The starting design is a nanobody (VHH) that lays its three CDR loops and part of its framework across strands, loops and a helix of its target, a thioesterase family protein.

Target sequence: MTTITIPPAFNGPPGSGNGGYSAGLLAAHLDGPHTIRINAPIPLNRPLAMRREDGITTLHDGDAVIMTARPEAPSIAPRPAPSFEAAKDASEHPRPFGAGEQSVCFVCGRNRAEGEGLRIFCGQLDDGETAATVWTPHETFGGEDGLVRPEILWSALDCPGGFSLPDVDRALLGEMNAEILERPPVGEPLIIQAWRTGGKGRKHFAGTALYRPDGTLLAHADTVWFAVDTEQFEANA

Starting nanobody: EVQLVESGGGLVQAGGSLRLSCVASGITFDDSSMAWYRQPPGNERDWVATIDDRFTVYADSVKGRFTVSRDNAKNTLYLQMNSLEPEDTATYYCWDFASMIWGQGTLVTVSS

Predicted complex (target, then binder):
């Protein structure tokens, strides 16, 4: 029986696994691109059982389904990279998103040490719509080959999608489908860009992408988000 | 503000049936995941069933007896419970992933 355990350090909201990290761990057991849907809060520090049936892979806590993976190519075409200078300028004025200064999210949490959290905070490009930042992956996020681990790349492509949503200060990742074209070495400054592509009901759709400073595309993702009322979410979280 | 309100609980004899409803306000249902949980007296909350636009999945203890469904036009999630057993006695809660909101619960008591 194949199991996946999300260590407590890789959380999204307090007490729950980070969506991108968890989806990235699941994706490592899959062949080809998949859309991974988060069906429930992701338990930390306990084995989640993988089941395969009719081409669908599911991750379970006991009988409860936590995530579902279905074969599907990403649908959002990646955009050309912004210049490194434009992304750097955006990174110096990050917009508010998530729980702000008290956030402990593995990816965008301000209350995480460098090398412990990714500390990815996006600002806006000059178009006032596109989110961007620069990110230098810390050595702690590399594999034995010195390249950023695949689940860390999935993580880096998660929260920037939320930063791209207009007038949304808090959102939950609902689905993700990432494609990694090339794993970069740790310690290399990189560009992250995210852009909203649409919405339907409670859903917001966004593309995210990761580039070398010269604009070479390294990875990209489709992300689906649910905007939440910050006050109600904090009262019930 | 999103609210979920369960109803349809009550006292039923073993072997009987009940249909629970969970009505949402402040949102319109979509294809996101929703679930039923239950909390037996003096015990932890246990997962019962999950529904999204692609599938339904059930706890082994209820499979074949319970059916989850939803009617997006009525903003209502349902749980049809058949062949009820005393072990099904619990407060039943609905849960919506997109908002992370729980309902207040509805009590089901199954007498032997």
């Amino acid at each position: 029986m194949t199991t996946i355990t999300i260590p407590p350090a890789f959380n999204g909201p307090p007490g729950s696994g980070n969506g991108g990290y968890s989806a990235g761990l699941l994706a490592a057991h899959l062949d080809g691109p998949h859309t991974i849907r988060i069906n429930a809060p992701i338990p930390l520090n306990r084995p989640l059982a993988m089941r395969r049936e009719d081409g669908i892979t599911t991750l379970h806590d006991g009988d409860a389904v936590i995530m579902t993976a279905r074969p599907e190519a990403p649908s959002i075409a990646p955009r050309p990279a912004p210049s490194f200078e434009a992304a750097k300028d955006a990174s110096e004025h990050p917009r508010p998103f998530g729980a702000g200064e008290q956030s402990v999210c593995f990816v965008c949490g301000r209350n995480r040490a460098e090398g412990e959290g990714l500390r990815i905070f996006c600002g806006q490009l000059d178009d006032g719509e596109t989110a961007a930042t620069v990110w230098t992956p810390h050595e702690t996020f590399g594999g034995e080959d010195g390249l950023v681990r695949p689940e860390i790349l999935w993580s880096a492509l998660d929260c920037p999608g939320g930063f791209s949503l207009p007038d949304v200060d808090r959102a939950l990742l609902g689905e993700m489908n990432a494609e990694i074209l090339e794993r970069p070495p740790v310690g290399e400054p990189l560009i992250i860009q995210a852009w909203r592509t649409g919405g339907k009901g409670r859903k917001h759709f966004a593309g995210t992408a990761l580039y070398r400073p010269d604009g070479t595309l390294l990875a990209h993702a489709d992300t689906v988000w649910f905007a939440v009322d910050t006050e109600q979410f904090e009262a019930n979280a | 503000e999103v609210q979920l309100v369960e109803s349809g609980g009550g006292l039923v004899q073993a072997g009987g049936s009940l249909r629970l409803s969970c009505v949402a306000s402040g949102i319109t249902f979509d294809d996101s995941s929703m679930a039923w949980y239950r909390q037996p007296p003096g015990n932890e909350r246990d997962w019962v069933a999950t529904i999204d636009d692609r599938f339904t999945v059930y706890a082994d203890s209820v499979k074949g007896r319970f059916t989850v469904s939803r009617d997006n036009a009525k903003n209502t999630l349902y749980l049809q419970m058949n062949s009820l057993e005393p072990e099904d006695t619990a407060t039943y809660y609905c849960w919506d992933f997109a908002s992370m909101i729980w309902g207040q619960g509805t009590l089901v008591t199954v007498s032997s």

All structures and outcomes here are computed, with a prediction rather than an experiment settling each comparison. Numbering is sequential along each chain and follows no antibody scheme.

The nanobody's Asp52 and Asp53 pair with target Arg37, Asp31 with target Lys203, and Asp30 and Asp96 with target Arg202. In CDR3, Phe97 rests against the target's Ile38, Asn39, Ala40 and Phe226. Each round alters the parent, meaning the best design so far.

Round 1 makes Thr28Ala/Asp31Glu/Ala59Leu, and predicted affinity falls sharply. In the parent, CDR1's Asp31 forms a salt bridge to target Lys203 and a backbone hydrogen bond to target Arg37, while the other two residues only graze the target. The variant cannot be placed reliably, so the longer acid at 31 is only a suspect.

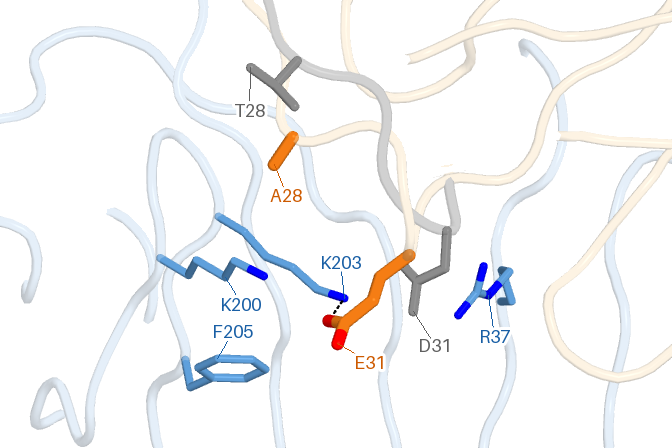
Asp31Glu and Thr28Ala near target Arg37 and Lys203, with old side chains gray, new ones orange and target residues blue. In every panel, a dashed line is a polar contact in that particular model; only those that persist from model to model count as bonds in the text.

Round 2, Asp31Gln/Asp53Thr/Ile101Ala, comes out far behind in the prediction. It removes the acids facing target Lys203 and Arg37 and trims a CDR3 side chain lying against target Gln232 and Asn236. No dependable pose emerges, and any of these changes could be responsible.

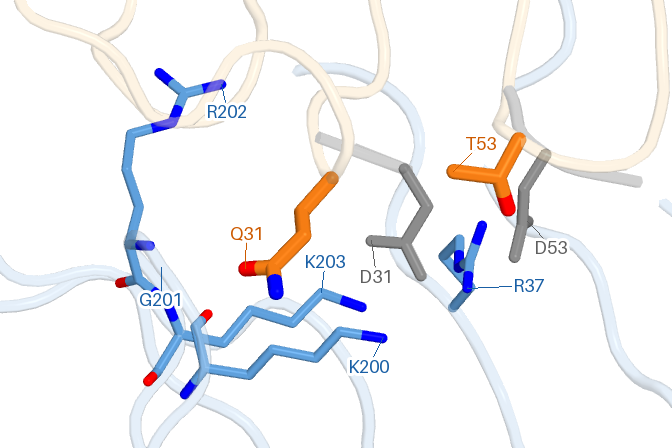
Asp31Gln and Asp53Thr, laid onto the parent's pose, near target Arg37 and Lys203.

With Asp52Ala/Ala59Trp/Ser99Thr, round 3 is predicted to bind far worse. Alanine can replace neither the salt bridge from CDR2's Asp52 to target Arg37 nor its hydrogen bond to target Asn39. Added bulk at the other two positions may also matter, but the variant's placement is too uncertain to tell.

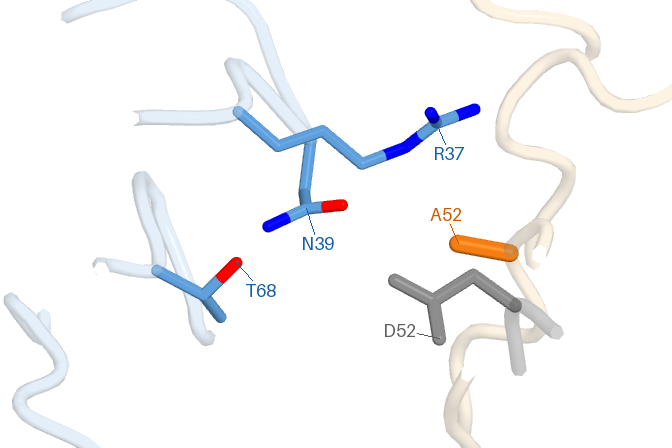
Asp52Ala beside target Arg37, Asn39 and Thr68.

In round 4, Ile101Leu leaves predicted affinity about level. Leucine covers the target's helical Gln232 and Asn236 as isoleucine does, suggesting that either shape fits. The parent keeps Ile101.

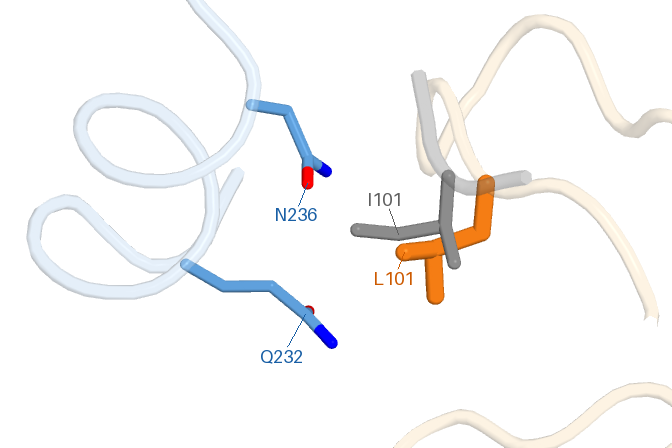
Ile101Leu beside target Gln232 and Asn236.

Round 5 tries Ser99Asn, which comes out behind in the prediction. This CDR3 serine only brushes target Arg202, and the variant has no trustworthy pose. The contacts do not explain the loss, though there may be little room for a larger side chain.

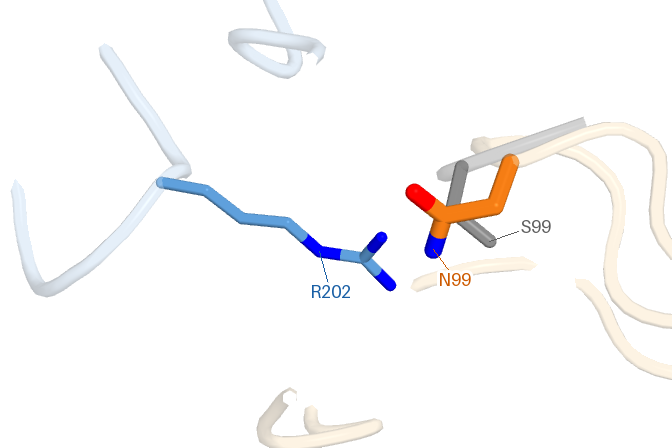
Ser99Asn near target Arg202.

Round 6 makes Met100Gln, and predicted affinity rises. In CDR3, methionine touches the target's Pro41, Leu172 and Phe233; glutamine keeps the latter two. No new bond accounts for the gain, although a polar tip of similar reach might suit a partly exposed site. This variant becomes the parent.

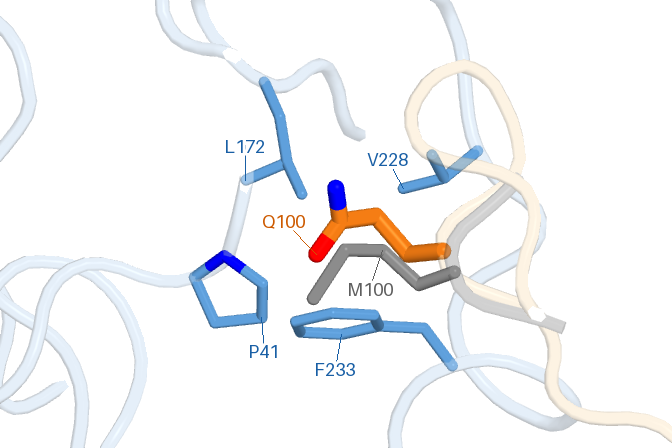
Met100Gln among target Pro41, Leu172, Val228 and Phe233.

Asp30Asn/Asp53Thr/Phe97Gln, in round 7, is predicted to bind worse. Gln97 trades much of the ring's packing for hydrogen bonds to target Arg37 and the backbone of target Ile38 and Gly174. Meanwhile the salt bridges from Asp30 and Asp96 to target Arg202 disappear, as does that from Asp53 to target Arg37. The new bonds apparently fail to repay the combined losses.

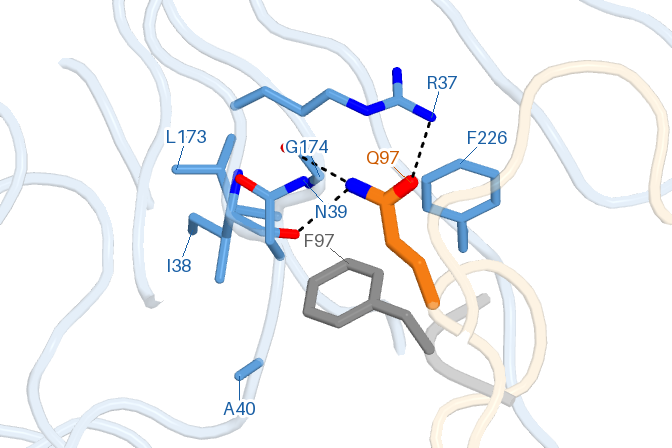
Phe97Gln among target Arg37, Ile38, Gly174 and Phe226.

Round 8 brings Asp52Arg/Val57Tyr/Ala59Arg and roughly ties with the parent in the prediction. Arg52 puts a positive charge near target Arg37, yet reaches target Glu175 for a salt bridge and hydrogen bonds to the target's Ile38, Asn39 and Gly174. Tyr57 spans target Val65 and Thr68, and Arg59 pairs with target Asp63. These gains may offset the repulsion, but the changes are not kept.

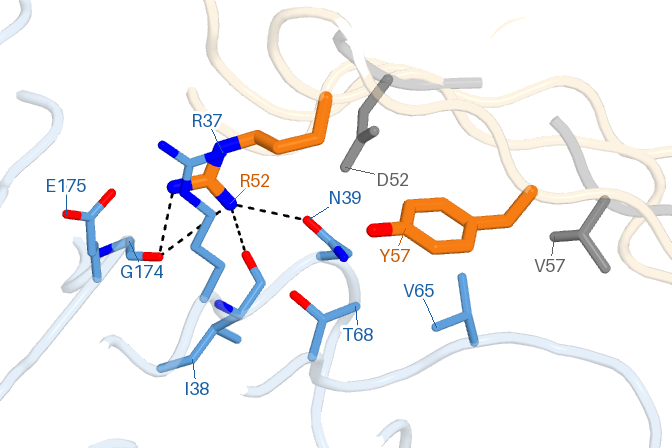
Asp52Arg and Val57Tyr with target Arg37, Asn39, Val65 and Glu175.

Round 9 introduces Asp30Gly/Asp96Asn/Ile101Thr, and predicted affinity falls steeply. Both acids facing target Arg202 are gone, and Asp31 also loses its salt bridge to target Lys203. The smaller Thr101 scarcely reaches target Gln232, so weaker charge pairing and thinner helix packing probably add together.

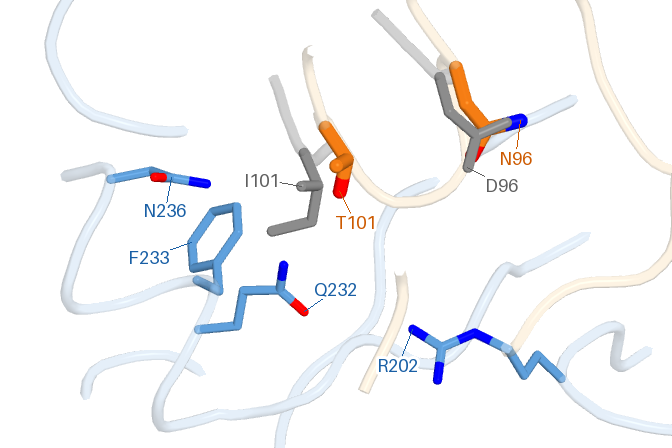
Ile101Thr and Asp96Asn with target Arg202, Gln232 and Asn236.

In round 10, Phe29His/Phe55Tyr/Asp96Ser comes out behind in the prediction. In CDR2, Tyr55 gains a hydrogen bond to target Thr68 but leaves target Val65. Neither His29 nor Ser96 holds a lasting contact, and target Arg202 again loses its bridges to Asp30 and Asp96, plausibly with too little in return.

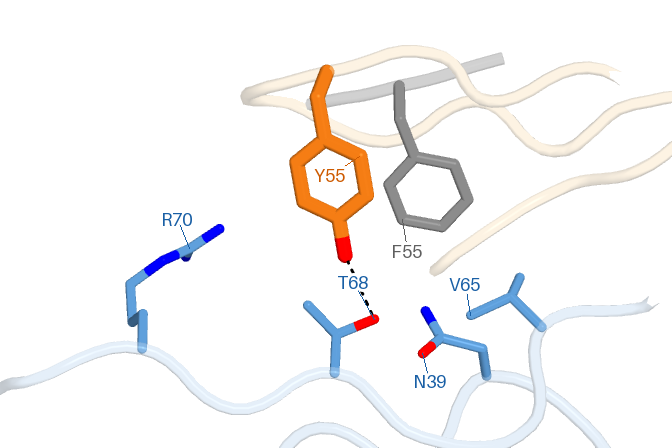
Phe55Tyr beside target Val65, Thr68 and Arg70.

Round 11 tests Asp31Pro alone, and the variant is predicted to bind worse. Proline merely skims target Lys203, giving up the salt bridge there and the backbone hydrogen bond to target Arg37. This suggests that those bonds matter, though proline may also distort CDR1.

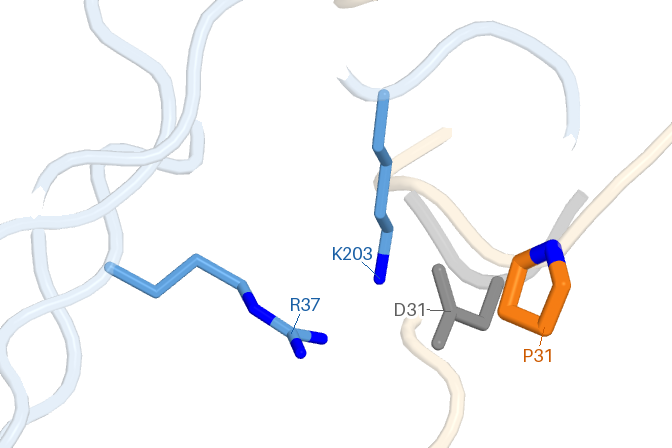
Asp31Pro near target Arg37 and Lys203.

Round 12, Phe55Glu/Asp96Val/Phe97Tyr, comes out ahead in the prediction. Glu55 exchanges packing against target Val65 and Thr68 for a salt bridge to target Arg70. Tyr97 keeps a ring against the target's Ile38, Ala40 and Phe226 while adding a hydrogen bond to the backbone of target Leu173. Val96 has no persistent contact and Asp30 also lets go of target Arg202, so those salt bridges seem dispensable in this setting. All three changes pass into the parent, with no way to credit one alone.

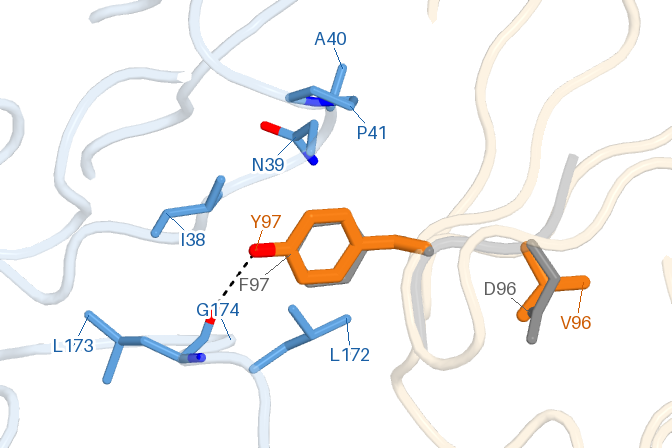
Phe97Tyr and Asp96Val with target Ile38, Ala40 and Leu173.

With Ile27Pro/Ser33Gly/Glu55Val in round 13, predicted affinity falls a long way. Pro27 still meets target Arg202, but Gly33 loses serine's hydrogen bond to target Asn39, and Val55 cannot pair with target Arg70. Tyr97 also slips off target Phe226. The lost polar links are likely causes, perhaps alongside a reshaped CDR1.

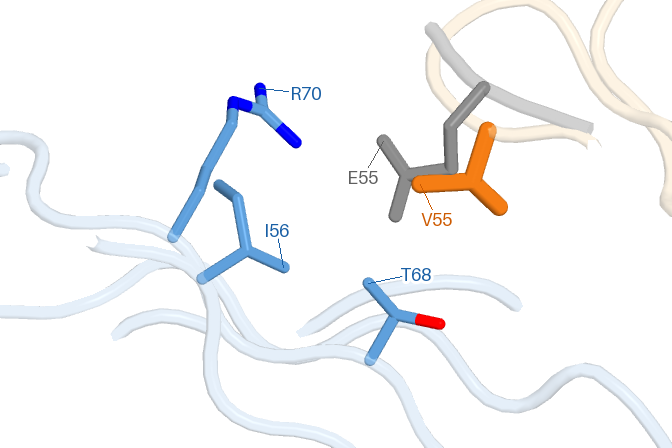
Glu55Val near target Ile56, Thr68 and Arg70.

Gln100Leu, in round 14, is predicted to bind about as well as the parent. Leucine leaves target Leu172, lies against target Val228, Gln232 and Phe233, and makes a backbone hydrogen bond to target Asn236. Polarity therefore seems inessential at this position, and Gln100 stays.

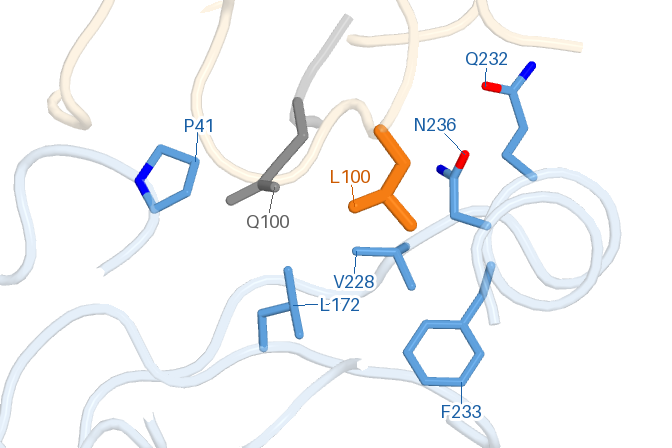
Gln100Leu among target Leu172, Val228, Phe233 and Asn236.

Round 15 combines Gly26His/Val57Trp/Ser99Ala, and the result is predicted to bind better. In this parent Val57 has no stable contact, whereas the larger Trp57 reaches target Val65. His26 and Ala99 make only glancing contacts, while in the framework Glu1 gains a hydrogen bond to target Gln232 and Asp60 settles against target Asp63. The tryptophan's hydrophobic packing is a plausible contributor but is not tested alone. All three changes carry forward.

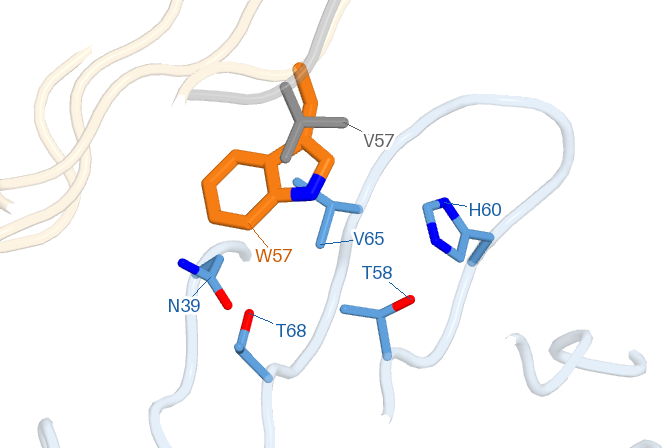
Val57Trp near target Thr58, His60, Val65 and Thr68.

Round 16 makes Ile27Phe/Ser32Gly/Asp53Glu, and predicted affinity falls. Phe27 leans more fully on target Arg202, Gly32 grazes target Phe226 as serine does, and Glu53 keeps the salt bridge to target Arg37. These contacts do not explain the drop. It may be indirect, since Glu1 loses its hydrogen bond to target Gln232 and Asp31 its packing against target Lys203.

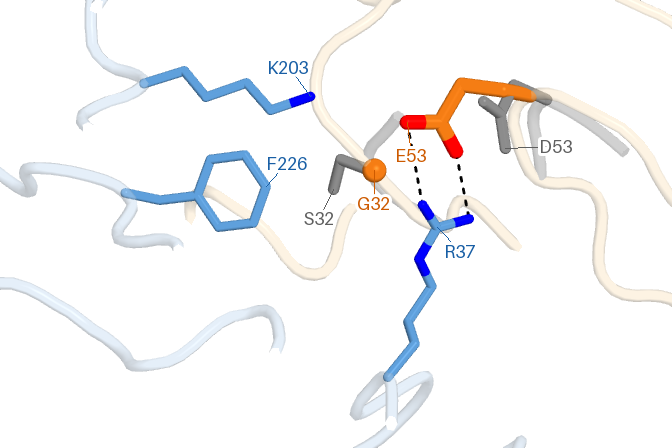
Asp53Glu and Ser32Gly with target Arg37, Lys203 and Phe226.

The best design is that of round 15, which carries Gly26His/Phe55Glu/Val57Trp/Asp96Val/Phe97Tyr/Ser99Ala/Met100Gln. It is predicted to bind far better than the start, and its interface is modelled with confidence.

Final nanobody: EVQLVESGGGLVQAGGSLRLSCVASHITFDDSSMAWYRQPPGNERDWVATIDDRETWYADSVKGRFTVSRDNAKNTLYLQMNSLEPEDTATYYCWVYAAQIWGQGTLVTVSS

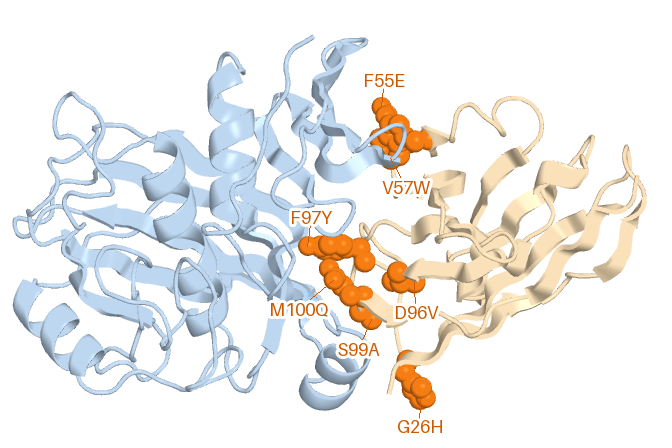
The whole final complex, with the target pale blue, the nanobody pale orange and side chains that differ from the start as orange spheres.

Against this target, the predictions favor acids facing its basic residues: Asp31 at target Lys203, Asp52 and Asp53 at target Arg37, and Glu55 at target Arg70. Ser33 and Asp52 add hydrogen bonds to target Asn39. They also favor aromatic packing, with Trp57 on target Val65, Trp95 on target Ala40 and Pro41, and Tyr97 against target Ile38 and Phe226, where it also bonds to the target's backbone. Toward the target's helix, nanobody position 100 accepts glutamine or leucine, and 101 isoleucine or leucine.

The clearest things to avoid in the nanobody are proline at 31 and asparagine at 99, each of which lowers predicted affinity on its own. With less certainty, because the changes come in groups, the predictions also disfavor removing several acids at once, shrinking position 101, and placing glycine at 32 or 33. The salt bridges to target Arg202 appear tradable, but the only variant that improves in the prediction while giving them up also gains a salt bridge and a hydrogen bond elsewhere.